Interviewer: The target is an archaeal ArnR1-like winged helix-turn-helix domain-containing protein, possibly just one domain of it: MVRKDYRSHVGVILRILEVIASQNSTGVTKIIRDANLAYNRAKTYLNRLEQRGYIERIEQGRSKPYRLTEKGREFLKVLRWAEGFFDSLGFPL

The starting design is a 91-residue minibinder: DDDDDDDDEDDDGPLKFLKKAFKFMKKQKKPLKKNPSPKGLRAIKNAFQDLIFYALDGELNDPDEDDVEEGFEDKLKRFKKVIKKIAKKSN

Predicted structure:
Amino acid sequence: MVRKDYRSHVGVILRILEVIASQNSTGVTKIIRDANLAYNRAKTYLNRLEQRGYIERIEQGRSKPYRLTEKGREFLKVLRWAEGFFDSLGFPL
Amino acid sequence: DDDDDDDDEDDDGPLKFLKKAFKFMKKQKKPLKKNPSPKGLRAIKNAFQDLIFYALDGELNDPDEDDVEEGFEDKLKRFKKVIKKIAKKSN
């Protein structure tokens, strides 16, 4: 039996931020695709992250990609530290 | 060298508490690694996720910054208590 979509809230958030960080700015379609998320789940997390100031939209022609803010980079760093810690204990996020 | 360096640890409320939680968790790494407990690690993970979730949504009744900070302090205290309970083996 193959498990799918078993990621925790933290794992999903971490992946979203990683996708955004990998390319200075990233559109919603690429985020959904690369993070393997349903559109509604991705939208919910993106709205929360934007509301808290961890990501921001950039007006760039017709597209409105997301970019990490300075706070967002720090949030990502904390999440990656936690991921490494739990991995070292054999209990991945 | 900048006076407005974002390296200030008291800035950015939610991240402040998450960093404190992680620092405390790191201090407990040795006892946690020596005798890992799946149930214990799940409890620690759940408590840490509560802090992260709170950093995103703020589960407090009041969006006032002081009330949010008090909520974080409570969750951080609970997190530390959970880790200490799981890590205490040689008391």

How does it sit?

Designer: The binder's first helix lies along target F75, V78, W81, A82, F85 and L89. Its second runs from target F91 and F86, past V10 and I13, to R48, R52 and Y54. The interface is largely hydrophobic, with salt bridges to target R48, K71 and E74. Every structure and outcome here comes from computation, and none has been tested experimentally.

Interviewer: The first step changes the binder's first helix: M to Q at position 25 and K to R at 29. M25 packs against target F85 and F86, K29 against F85. Is binding gained or reduced?

Designer: Reduced, the prediction says. Q25 loses F86, R29 only grazes F85 and S88, and binder L32 and K33 leave target L89. A polar amide probably suits this aromatic patch less than methionine.

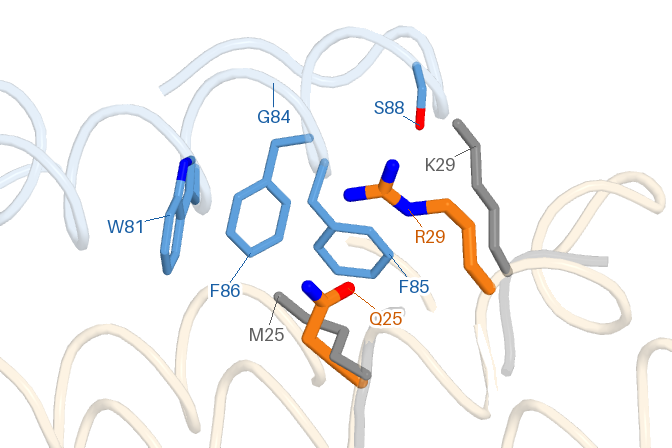
M to Q at 25 and K to R at 29 near target F85, F86 and S88, with old side chains gray, new ones orange and target residues blue. Only one of the repeated predictions is pictured each time, with dashes for its possible hydrogen bonds; the description keeps to bonds found in a majority of the models.

Interviewer: In the second helix, take A to L at position 55 and L to R at 56. A55 makes a backbone hydrogen bond with target R52, and L56 sits against I13, L49, Y54 and F75. Would this variant hurt the binder's grip?

Designer: Yes, it is predicted to weaken binding. L55 reaches target F75 and Y54, but R56 touches only R48. The likely cost is pulling a side chain out of a hydrophobic pocket and setting like charges together.

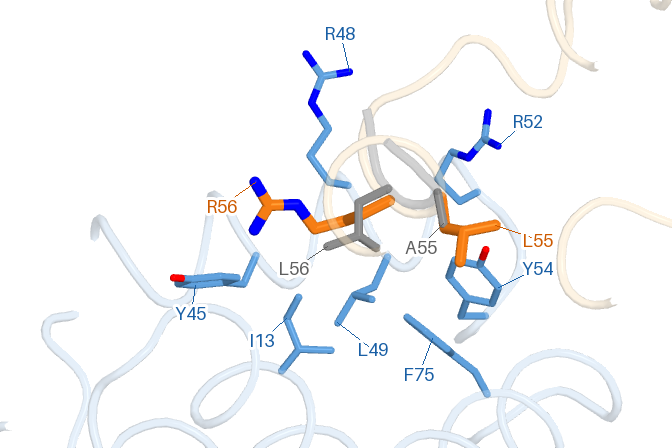
A to L at 55 and L to R at 56, with target R48, L49, Y54 and F75.

Interviewer: Now L to V at position 41 and K to L at 45. L41 touches target L89 and F91, while K45 lies along F86, F91 and L93. Keep or toss, binding-wise?

Designer: Either, since predicted binding is about the same, and the starting design stays. V41 holds both partners, and L45 retains F86 and L93. Lysine's carbon chain may be doing work that leucine can also do.

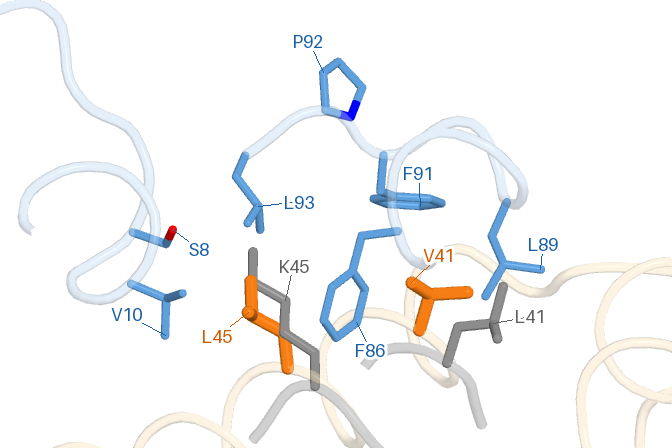
L to V at 41 and K to L at 45, with target F86, L89, F91 and L93.

Interviewer: Suppose K to R at position 45, on that same patch, comes with I to A at 52, where isoleucine meets target V10, F75 and L79. Would that hurt how the binder sticks?

Designer: No, it is expected to help, and this becomes the working design. R45 keeps lysine's partners and adds target S8, while A52 only brushes isoleucine's. Arginine may cover the patch better, or alanine may let the helix settle, but neither substitution is tested alone.

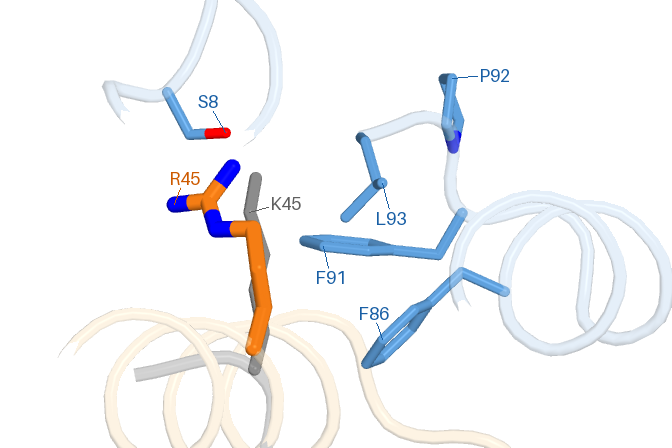
K to R at 45, with target S8, F86, F91 and L93.

Interviewer: Next come two loop substitutions, L to F at position 15 and E to I at 59. L15 rests on target Y54, E74 and F75, and E59 now has a salt bridge and backbone hydrogen bond with R52. How do they alter recognition?

Designer: Predicted recognition worsens sharply. F15 touches E74 and V78, losing both aromatic partners, and I59 merely rests against R52. A poorly fitting ring and a lost charge pair could both contribute.

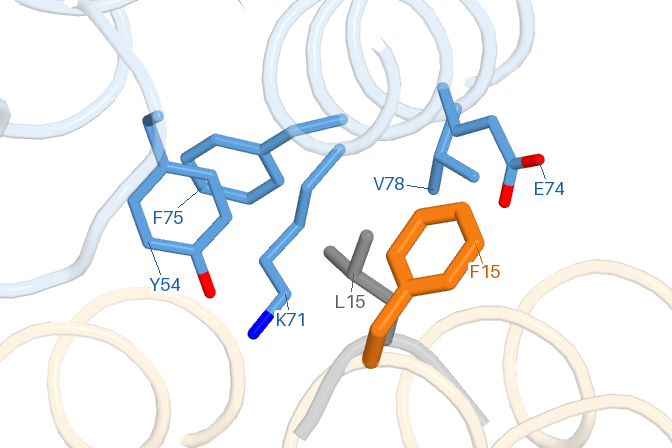
L to F at 15, with target Y54, E74, F75 and V78.

Interviewer: Consider L to A at position 18 and L to I at 56. L18, in the first helix, contacts target F75. L56 contacts I13, R48, L49 and Y54, with a backbone hydrogen bond to R52. Would this variant lose grip?

Designer: Yes, its modelled grip loosens. A18 hardly reaches F75 or V78. I56 still fills the pocket, adding target Y45 and F75, though the R48 and R52 contacts go. Alanine may simply be too short.

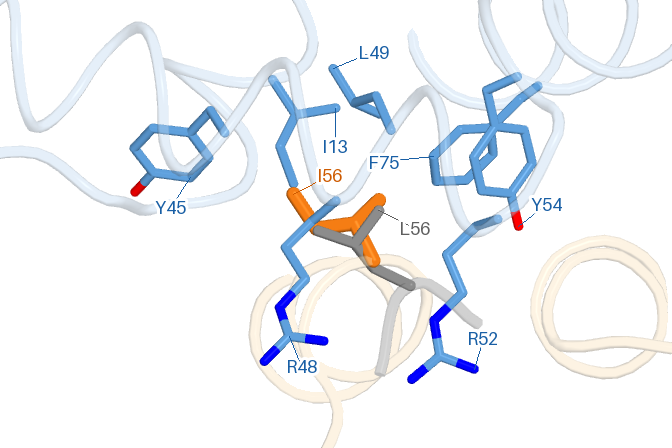
L to I at 56, with target I13, Y45, L49, Y54 and F75.

Interviewer: Early in the second helix, P38 grazes target F91, and L41 packs against L89 and F91. Is binding gained or reduced with P to T at position 38 and L to R at 41?

Designer: Reduced, by prediction. T38 has no lasting contact, R41 loses L89, and binder R42 slips off F91. This greasy patch probably accommodates a charge at 41 poorly.

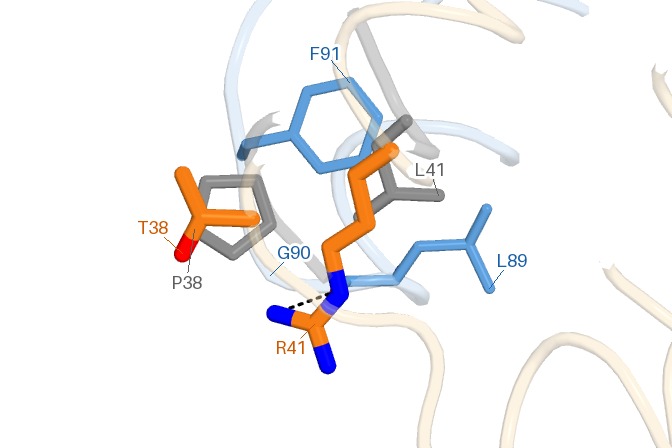
P to T at 38 and L to R at 41, with target L89 and F91.

Interviewer: Then take L to W at position 41, beside that same pair, with G to W at 58, a loop residue skimming target R52. Would this hurt the grip?

Designer: Yes, computed binding weakens. W41 adds target F86 and W58 still only skims R52, while binder R45 and Q49 lose contacts around target S8 to V10. The bulk may shift the helix, or the loop may need glycine's flexibility.

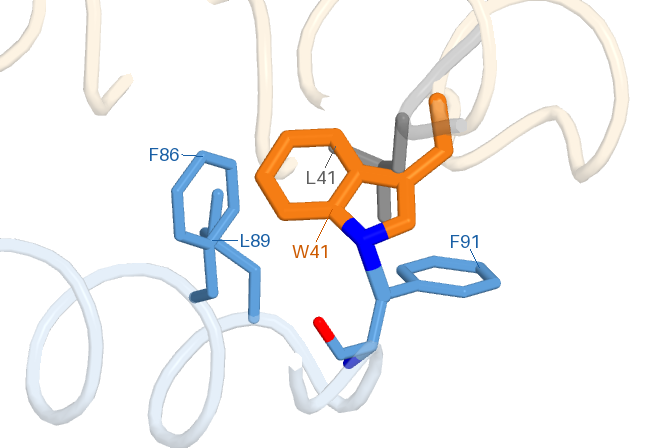
L to W at 41, with target F86, L89 and F91.

Interviewer: What about L to P at both positions 18 and 56, the helical leucines on target F75 and in the I13, L49 and Y54 pocket? Keep or toss?

Designer: Toss, as predicted binding is far worse. P18 moves to V78, P56 retains only Y54, and binder D57 loses its salt bridge to target R48. Proline cannot donate a backbone hydrogen bond, so it probably distorts the helices too.

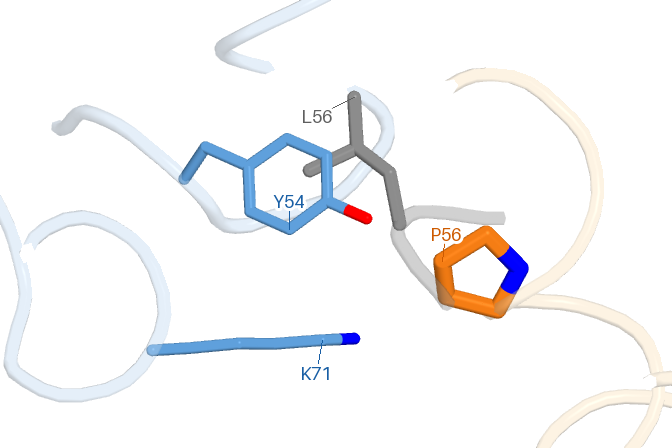
L to P at 56, with target Y54 and K71 and the old binder overlaid on the new pose.

Interviewer: Now A to Q at position 55 and L to V at 56. A55 currently has a backbone hydrogen bond with target Y54, and L56 occupies its pocket. Would these hurt how the binder sticks?

Designer: No, they should help, according to the prediction, and both join the working design. Q55 makes backbone hydrogen bonds with target R52 and Y54. V56 keeps the pocket, adds F75 and makes backbone bonds with R48 and R52. Being smaller than leucine or isoleucine, valine may let the helix end approach more closely, though the credit belongs to the pair.

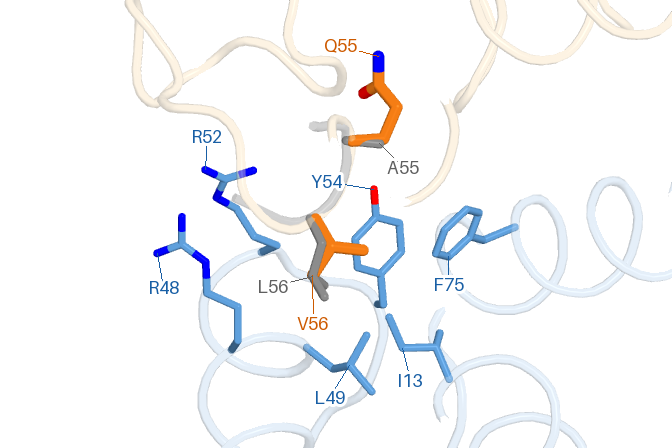
A to Q at 55 and L to V at 56, with target I13, R48, L49, R52, Y54 and F75.

Interviewer: Binder E59 now forms a salt bridge with target R48, and V82, in the third helix, has no steady target contact. How do E to I at position 59 and V to T at 82 alter recognition?

Designer: It worsens in the model. I59 lies against R52 without the salt bridge, and T82 stays off the interface. The lost charge is the likelier cause, although threonine could affect the binder's fold.

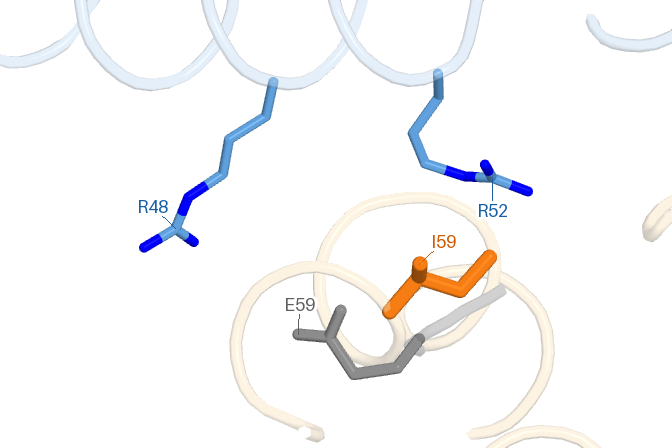
E to I at 59, with target R48 and R52.

Interviewer: M25 lies on target F85 and F86, and P38 just brushes F91. With M to L at position 25 and P to R at 38, would the binder lose grip?

Designer: Yes, its grip is expected to loosen. L25 keeps both rings and R38 packs against F91, so the local contacts don't explain it. Elsewhere, binder P14 leaves target E74, and binder K19 leaves W81.

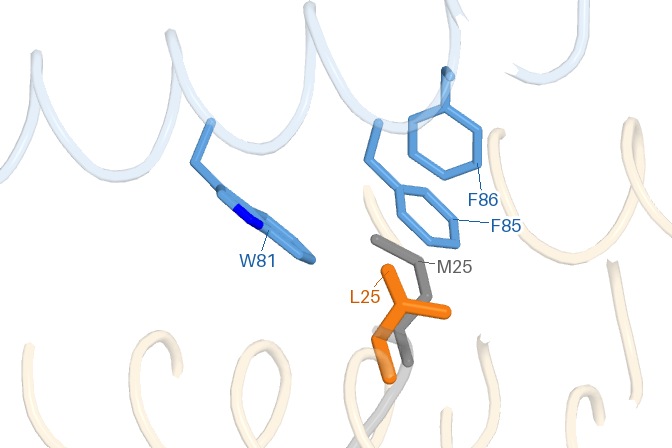
M to L at 25, with target W81, F85 and F86.

Interviewer: Pair M to L at position 25, on those phenylalanines, with R to K at 42, where the second helix meets target F91. Is binding gained or reduced?

Designer: Predicted binding is reduced. Both new residues keep the old partners, so again there is no clear local cause. With leucine in both weaker variants, methionine's flexible chain may fit the rings better.

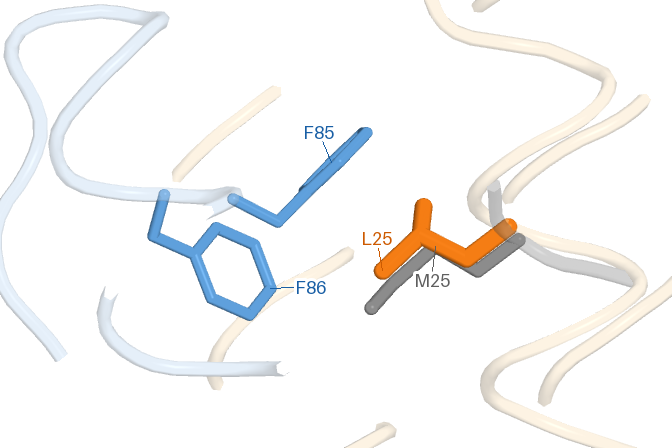
M to L at 25, with target F85 and F86.

Interviewer: Take D to Q at position 50, a second-helix site without steady target contact, and E to I at 59, the partner of target R48. Would that hurt the grip?

Designer: Yes, the model gives weaker binding. Q50 remains uninvolved, and I59 again trades the salt bridge for packing against R52. The repeat with a different companion points toward glutamate mattering.

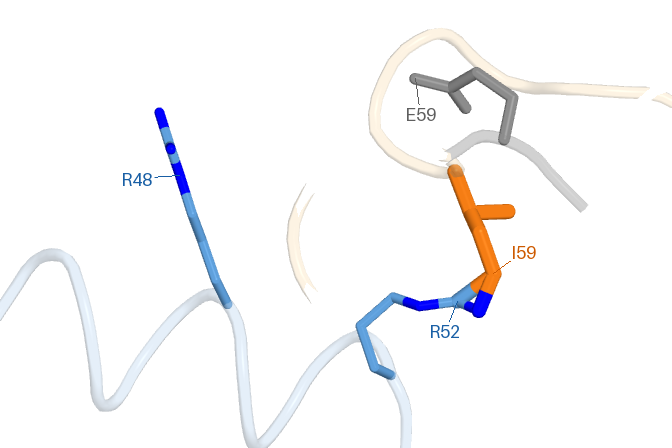
E to I at 59, with target R48 and R52.

Interviewer: Now K to V at position 33 and E to W at 59. K33, in the first helix, touches target L89, and E59 pairs with R48. Keep or toss?

Designer: Toss, because computed binding falls steeply. V33 still touches L89, and W59 leans on R52. Binder D57 picks up a salt bridge to R48, but that apparently cannot compensate. Valine's poor helix propensity may add to the cost.

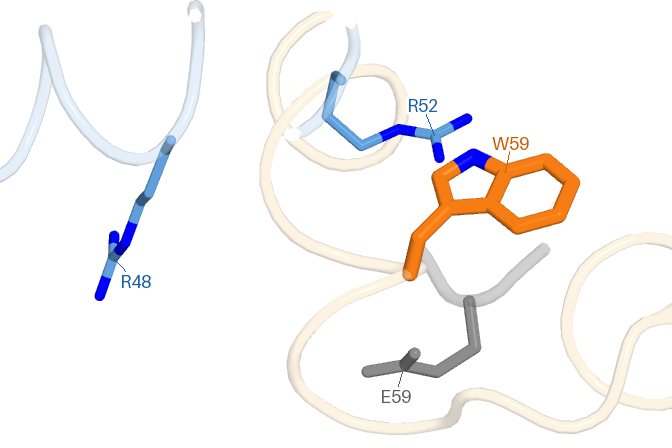
E to W at 59, with target R48 and R52.

Interviewer: L15 now packs against target F75, and E59 has its R48 salt bridge. Would L to K at position 15 and E to A at 59 hurt how the binder sticks?

Designer: Yes, they are predicted to hurt badly. K15 leaves F75 for E74, and A59 only touches R52. Giving up a hydrophobic anchor and a charge pair together is the likely reason.

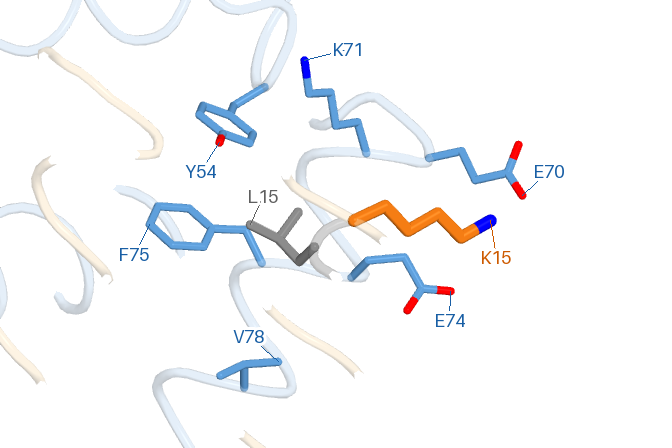
L to K at 15, with target Y54, E74, F75 and V78.

Interviewer: Which design comes out best overall?

Designer: The one carrying R45, A52, Q55 and V56. Its interface is confidently modelled, and its predicted binding is far better than the start's: DDDDDDDDEDDDGPLKFLKKAFKFMKKQKKPLKKNPSPKGLRAIRNAFQDLAFYQVDGELNDPDEDDVEEGFEDKLKRFKKVIKKIAKKSN

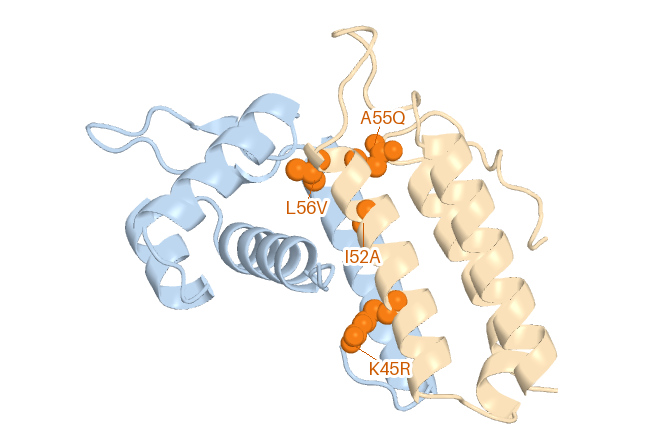
The whole final complex, with the target pale blue, the binder pale orange and side chains that differ from the start as orange spheres.

Interviewer: What does this target want from a binder?

Designer: Substitutions come in pairs, so single-position preferences are inferences. The predictions favor hydrophobic side chains of fitting size: binder L15 and L18 on target F75, M25 on F85 and F86, and leucine or valine at 41 on L89 and F91. Binder F22 and F48 also sit in this interface but are never varied.

They favor R45 along target F86, F91 and L93, together with a small A52. At the end of that helix, they favor Q55 with a compact V56 in the I13, L49, Y54 and F75 pocket, backed by backbone hydrogen bonds. Position 59 seems to need an acid facing target R48 and R52, since every variant without it fares worse.

They disfavor positive charges at binder 15, 41 and 56, bulky rings at 15 and 41, trimming L18, and proline within the contacting helices.